# Mutating a minibinder against a ricin B lectin domain

A lysine reaches out from a surface loop of this target, a ricin B lectin domain-containing protein from Botryobasidium botryosum, and meets a helical, 82-residue minibinder. All structures and binding outcomes here are predicted, and none were measured.

Target: MPLESGEYIIEYLKFDQYIGRKFAEDKSLNPKQIVSIPPGVQAPKWQVEKIGDGKYKLSIGGAPTGVENREVYAFLMPDGNPVEEWLIQPFPEGGPEDVYSIFGAGGHCRIFENKPETQVSIALTKDMPDPWRFIRAN

Starting binder: MKLEDVMKDPKNRKVIKESKKLFEKMVKALKKNDDKKAEKYAKKAARILLKNLTKKQIVTVIRSFGKKGAVLYWHRKQVLKE

Here is the predicted structure of the unmutated complex.
């Protein structure tokens, strides 16, 4: 079932980790890392906007996300930054209804370590997409 | 179709039990970031399911294993291509 627009908690299913922004960030308007959330910390809400053809805009705290140097960021100043049109598809088709793959900048979203506050990265070569769970938050 | 319907056949109960054990090994491997071991166990579980159950039964069983059943289901599709 295609992902609908709305607010979601996003979970990297492989490690059972929610994703969001770091607990401690500098006060600049520089891009903010998207990372795995430590256990026990409240999962943040993501704004998911369907833009057509299986493509989506993913935002957190009003900041759209994209890819720089194969790492996922929220862009507080989106003009001139590489905001991504994420390809989000059921993973796999015919499987669980709330599990999706996330594709952008030529690769799959992946977290490379089962360790809190690891940044979400783009895996350029991979046979199997990584599974992501989108949990409706209202 | 409910899991209970699949389990009415004792042969299916043994198949489900064996595939569940392999699925749990797959989950442990995923958590250790060991994709090669996860693939190994997922394919073993998929082959047992494919040999013994219909497509509708396999979908029902994999869904009963929980959300990480998505990985097992993906590998089932790969095994079918071999």
């Amino acid at each position: 079932m295609p992902l609908e627009s709305g607010e979601y908690i996003i979970e990297y299913l492989k490690f059972d980790q929610y994703i969001g922004r770091k607990f401690a960030e500098d006060k600049s308007l520089n891009p903010k890392q998207i990372v795995s959330i430590p256990p026990g910390v409240q999962a943040p809400k993501w704004q998911v906007e369907k833009i057509g053809d299986g493509k989506y805009k993913l935002s957190i705290g009003g900041a759209p996300t994209g890819v720089e140097n194969r790492e996922v960021y929220a862009f507080l100043m989106p003009d001139g930054n590489p905001v991504e049109e994420w390809l989000i598809q059921p993973f796999p088709e015919g499987g669980p209804e709330d599990v999706y793959s996330i594709f952008g900048a030529g690769g799959h979203c992946r977290i490379f370590e089962n360790k809190p506050e690891t940044q979400v990265s783009i895996a350029l070569t991979k046979d199997m997409p990584d599974p992501w769970r989108f949990i409706r938050a209202n | 179709m409910k899991l209970e319907d699949v389990m009415k056949d004792p042969k299916n109960r043994k198949v489900i039990k064996e595939s569940k054990k392999l699925f749990e090994k797959m989950v442990k491997a995923l958590k250790k970031n060991d994709d090669k071991k996860a693939e190994k166990y997922a394919k073993k579980a998929a082959r047992i399911l494919l040999k013994n159950l219909t497509k509708k039964q396999i979908v029902t069983v994999i869904r009963s294993f929980g959300k990480k059943g998505a990985v097992l289901y993906w590998h089932r599709k790969q095994v079918l291509k071999e």

The lysine is target K14, close to D16. The site also includes a loop rich in proline and glycine, spanning F91 to P96, and a patch around M128. Each candidate mutates the best design so far, initially the starting binder, and is compared with it.

## N33E/K68Y

How does N33E/K68Y change binding?

Result: It sharply erodes predicted binding. No reliable pose emerges. Binder loop residue N33 had hydrogen-bonded to target K14 and the F112 backbone, while K68, on helix 5, paired with target D16. Tyrosine cannot replace that charge.

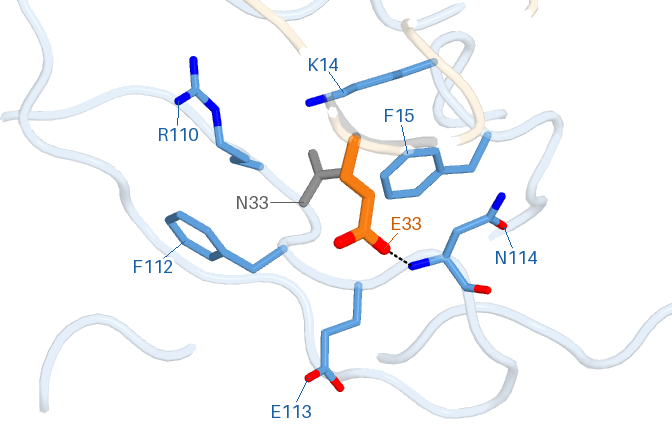
N33E near target K14, F15 and F112, with the old side chain gray, the new one orange and the target blue. Each close-up shows one of several predicted models, with close polar atoms joined by dashes; a bond that most other predictions lack is treated as absent in the text.

## D35V/K77E

Is D35V/K77E better, worse or a tie?

Result: Far worse, by prediction. Its placement is uncertain. Valine cannot keep the salt bridge from binder D35, on helix 3, to target K14. K77E puts an acid where helix 5 donated a hydrogen bond to the target's E93 backbone.

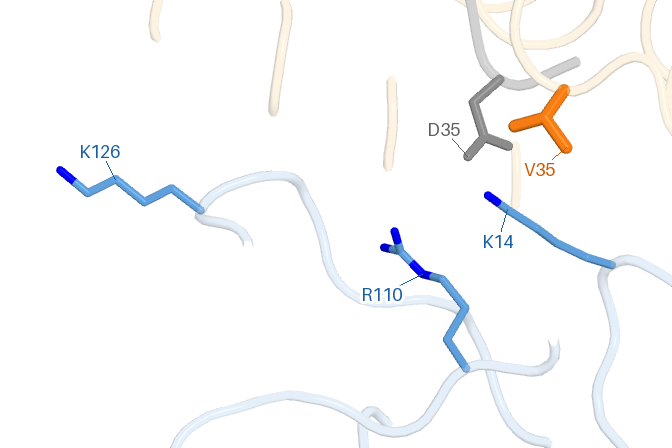
D35V near target K14 and R110.

## K68S/W74H

Does K68S/W74H improve binding?

Result: No, predicted binding declines steeply. No convincing complex forms. Serine gives up the salt bridge to target D16, and histidine offers less greasy surface than W74, which rested on target F91, P92 and M128 from helix 5.

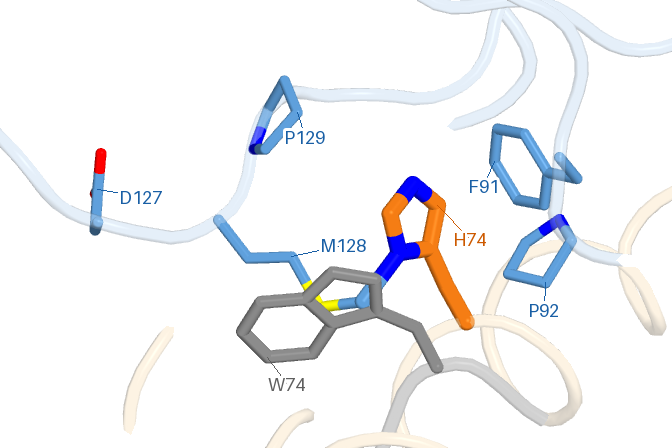
W74H near target F91, P92 and M128.

## L30T/H75Y

Would L30T/H75Y lose grip?

Result: Yes, its modelled grip loosens greatly. On helix 2, T30 still touches target K14, and on helix 5, Y75 leans on target M128, which histidine only grazed. Binder K77 loses its hydrogen bond while other contacts form, leaving no clear explanation.

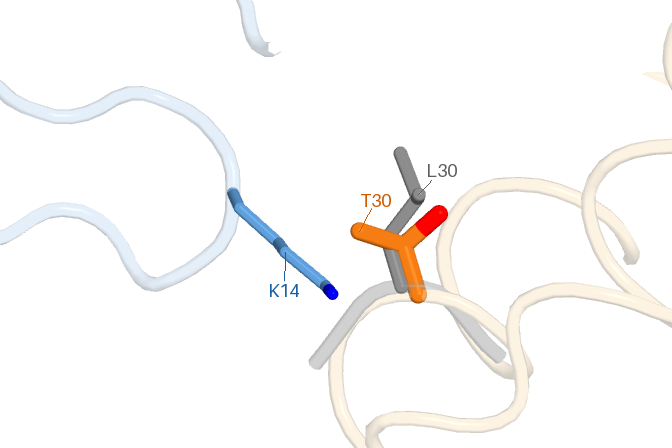
L30T beside target K14.

## L30T/K77M

What does L30T/K77M do to binding?

Result: It badly weakens predicted binding. The pose is unresolved. Threonine offers target K14 less hydrophobic surface than leucine, and methionine's side chain cannot donate a hydrogen bond to the target's E93 backbone.

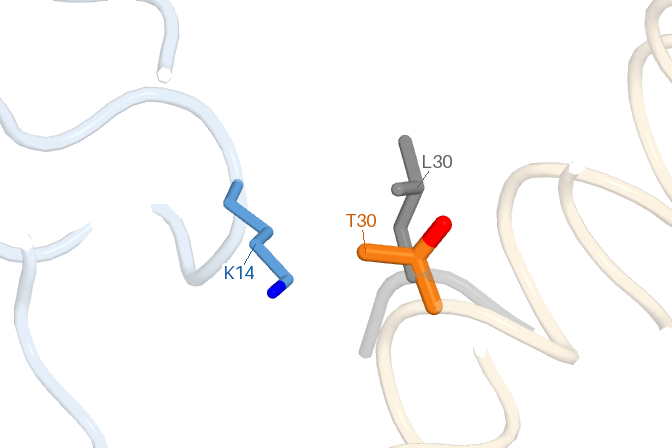
L30T beside target K14, overlaid on the earlier design's pose.

## W74Y/H75L

Better, worse or a tie for W74Y/H75L?

Result: Much worse, as computed. Y74 keeps target F91 and M128, trading P92 for packing and a backbone hydrogen bond at P129. L75 settles against M128. Binder K68 and A70 lose contact with target L13 and F91 respectively, so helix 5 may sit less well.

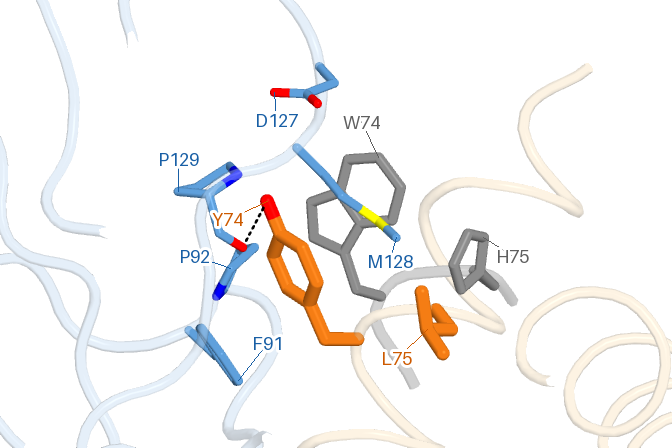
W74Y/H75L near target F91, M128 and P129.

## D35N/K68Q

Is binding stronger with D35N/K68Q?

Result: No, predicted binding falls a long way. The new amides still reach target K14 and D16, but through hydrogen bonds instead of salt bridges. This suggests that charge matters at one or both positions.

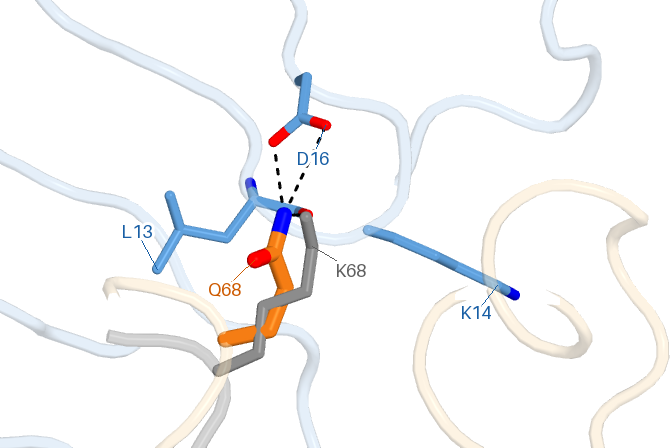
K68Q near target L13, K14 and D16.

## N33M/D35Y

Would N33M/D35Y hold less tightly?

Result: Yes, its expected hold is far weaker. No dependable pose is found. Bulkier, less polar side chains replace the amide and acid that engaged target K14, probably leaving its charge poorly satisfied.

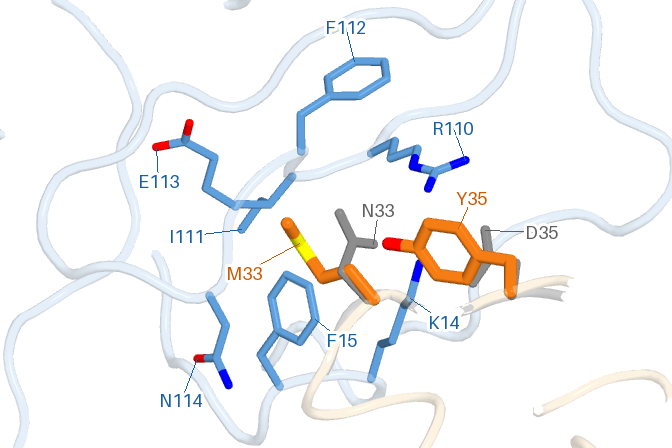
N33M/D35Y near target K14, F15 and F112, overlaid on the earlier design's pose.

## L30Y/R63L

How does L30Y/R63L affect binding?

Result: It boosts predicted binding. Where leucine touched only target K14, Y30 also reaches M128 and P131 and hydrogen-bonds to D130. On helix 4, L63 trades arginine's hydrogen bond to the target's G94 backbone for nonpolar contact with P96. Either could help, and both carry forward in the new best design so far.

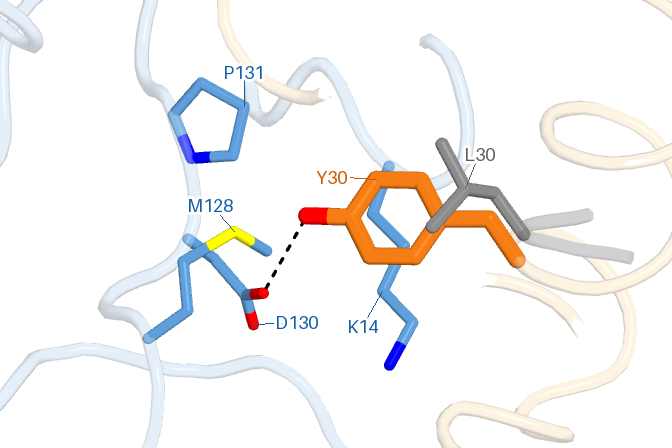
L30Y among target K14, M128, D130 and P131.

## L63F/A70I

Is L63F/A70I a gain, a loss or a tie?

Result: A large predicted loss. F63 extends from target P96 to G94 and G95, and I70, on helix 5, adds P131 to alanine's F91 and P96. Yet binder Y30 leaves target M128, and binder K67 leaves V99. The extra bulk may disturb the fit.

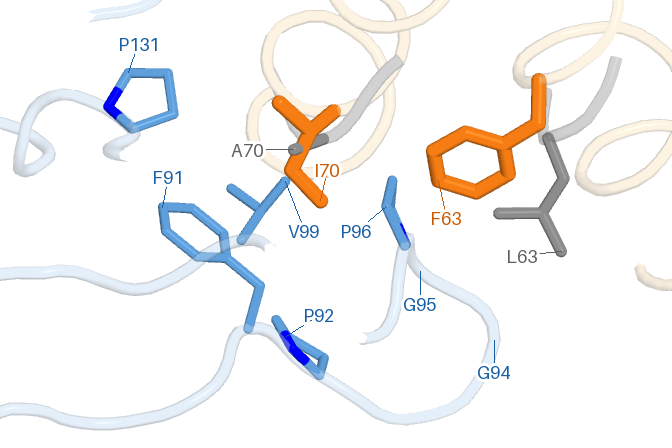
L63F/A70I near target F91, G94, P96 and P131.

## K31R/K68R

Does K31R/K68R bind better?

Result: No, predicted binding declines. Both arginines keep their salt bridges to target D16, and R31, on helix 2, adds contacts with K14 and F15. Binder K67 loses target V99, but the contacts do not clearly explain the decline.

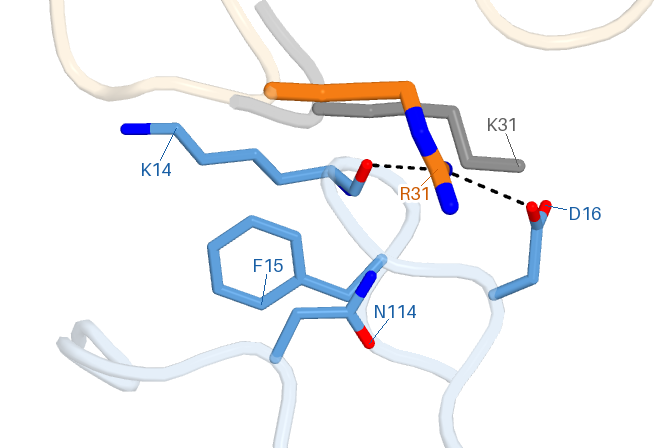
K31R near target K14, F15 and D16.

## Y30L/A70P

Would Y30L/A70P lose its hold?

Result: Yes, its computed hold weakens drastically. The binder finds no trustworthy placement. Leucine lacks the hydroxyl that bonded to target D130, and proline may distort helix 5 where it meets target F91 and P96.

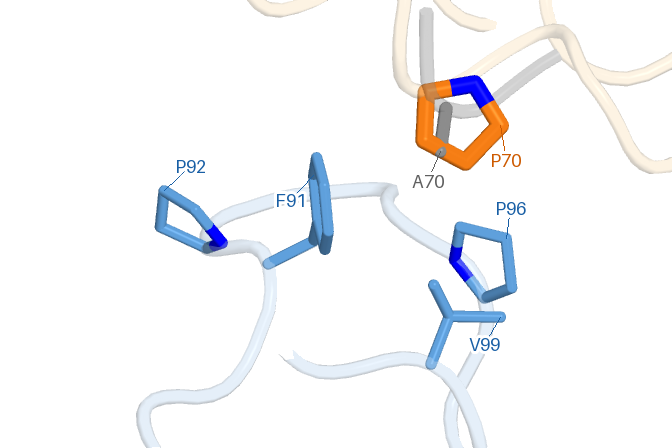
A70P near target F91 and P96.

## N33T/L63F

What happens to binding with N33T/L63F?

Result: Predicted binding erodes severely. The pose shifts. T33 touches target N114 but loses asparagine's hydrogen bonds, while F63 spreads across target P92, G94, G95 and P96. Binder Y30 lets go of target M128 and D130, so broader loop contact may come at a cost.

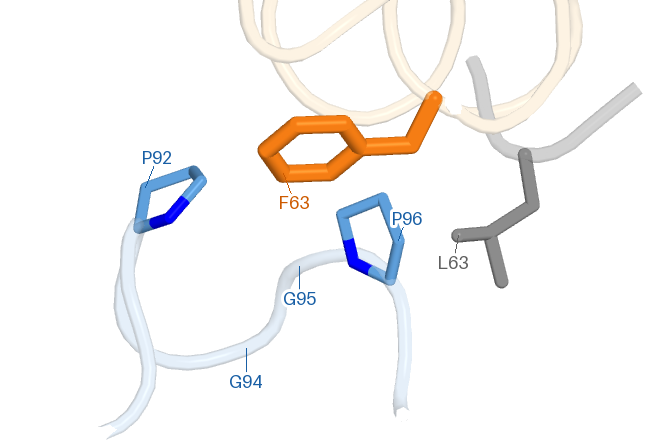
L63F against target P92, G94, G95 and P96.

## K31Q/K67D

Does K31Q/K67D come out better, worse or tied?

Result: Far worse, in the prediction. On helix 5, D67 turns a like-charge encounter with target R133 into a salt bridge, but loses lysine's contacts with L13, V99 and the E97 backbone. Q31 swaps its salt bridge to target D16 for a hydrogen bond to the K14 backbone. These losses apparently outweigh the gains.

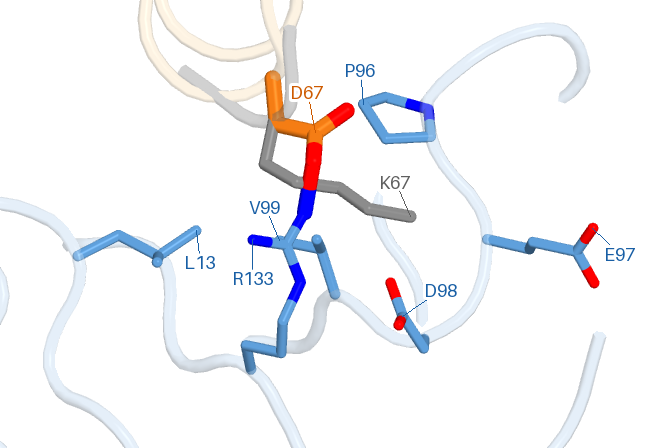
K67D near target P96, V99 and R133.

## W74Y/R76Y

Does W74Y/R76Y strengthen binding?

Result: Yes, predicted binding improves. Y74 keeps tryptophan's contacts with target F91 and M128, and binder H75 now rests on M128. Position 76, also on helix 5, has no lasting target contact before or after. W74Y fared poorly alongside H75L in an earlier background, so the cause is unclear. Both mutations join the best design so far.

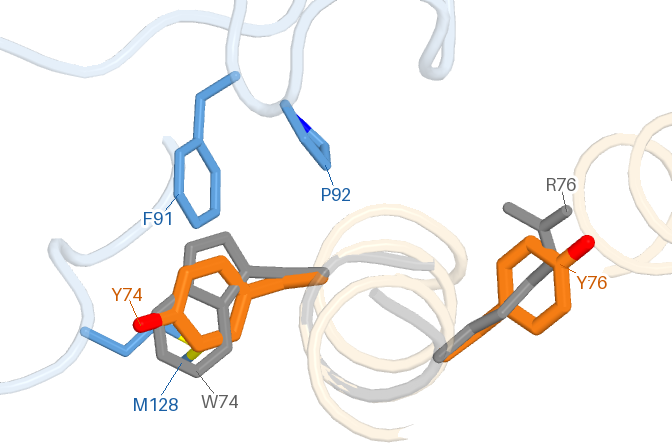
W74Y/R76Y, with target F91, P92 and M128.

## Y30K/L63H

Would Y30K/L63H loosen the grip?

Result: Yes, the modelled grip loosens considerably. No credible pose remains. Lysine replaces the ring bridging target K14, M128 and P131 and may repel K14, while histidine brings polarity to leucine's spot on target G95 and P96.

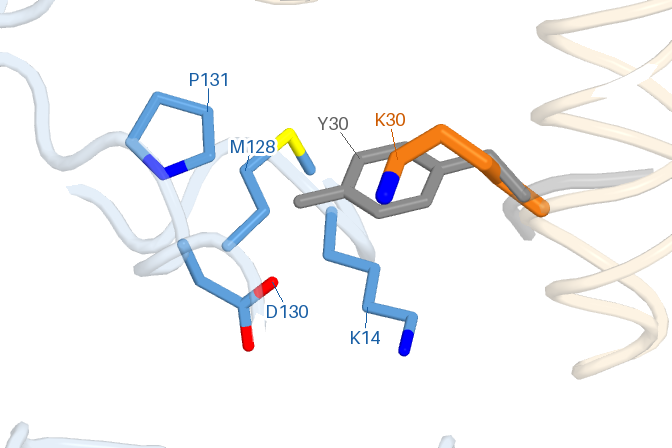
Y30K near target K14, M128 and D130, overlaid on the earlier design's pose.

## Y30V/N33L

How does Y30V/N33L alter binding?

Result: It greatly reduces predicted binding. V30 retains only target K14, apparently too short to reach the M128 patch. L33 lies against target F15 and F112 but cannot make asparagine's hydrogen bonds. Binder K31 also loses its salt bridge to target D16.

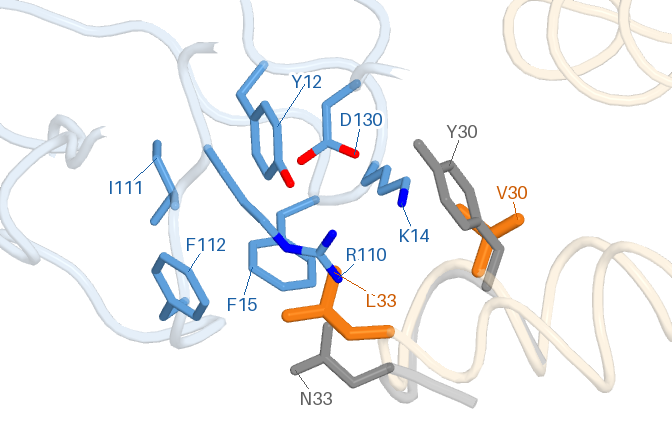
Y30V/N33L near target K14, F15, F112 and D130.

## K67E/Y74L

Is K67E/Y74L better, worse or level?

Result: Much worse, as modelled. Its pose is uncertain. Glutamate might attract target R133, but its side chain cannot donate lysine's hydrogen bond to the E97 backbone. Leucine removes the aromatic ring lying on target F91 and M128.

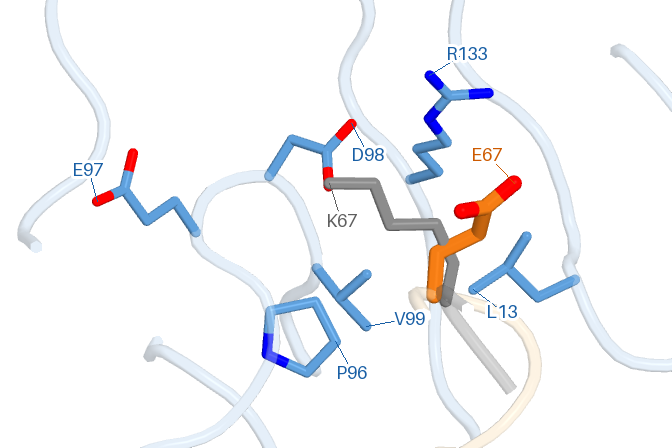
K67E near target L13, E97, V99 and R133.

## What this target wants

The best design overall carries L30Y/R63L/W74Y/R76Y. Its predicted binding is far better than the starting binder's, and its interface is modelled with confidence.

Final binder: MKLEDVMKDPKNRKVIKESKKLFEKMVKAYKKNDDKKAEKYAKKAARILLKNLTKKQIVTVILSFGKKGAVLYYHYKQVLKE

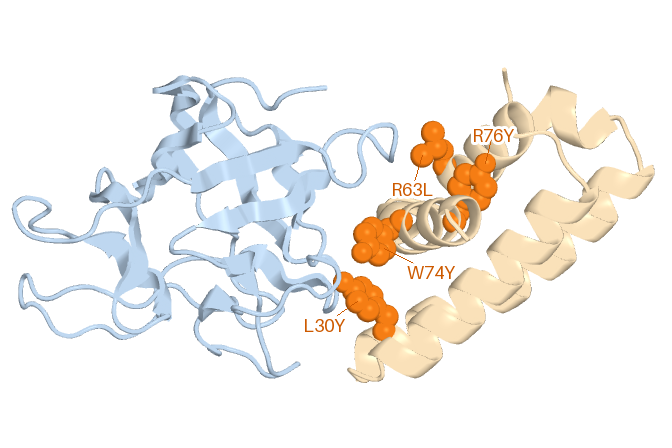
The final complex, with the target pale blue, the binder pale orange and side chains that differ from the start as orange spheres.

Mutations came in pairs, so individual preferences are inferences. Around target K14 and D16, the predictions favor polar partners: asparagine at binder position 33, aspartate at 35 and lysines at 31 and 68. They favor tyrosine at 30, linking K14 to the M128 patch and hydrogen-bonding to D130.

Along the target's F91 to P96 loop, they favor leucine at binder position 63, a small alanine at 70, an aromatic ring at 74 and lysine at 77 for the E93 backbone. Binder V71 and Y73 add packing but were never varied. Lysine at 67 is favored over an acid, despite nearby target R133.

The predictions argue against neutralizing the salt bridges, replacing N33, shrinking Y30, or adding bulk at 63 and 70. Extra contacts at one position repeatedly come with losses at another, so judge each mutation across the whole interface.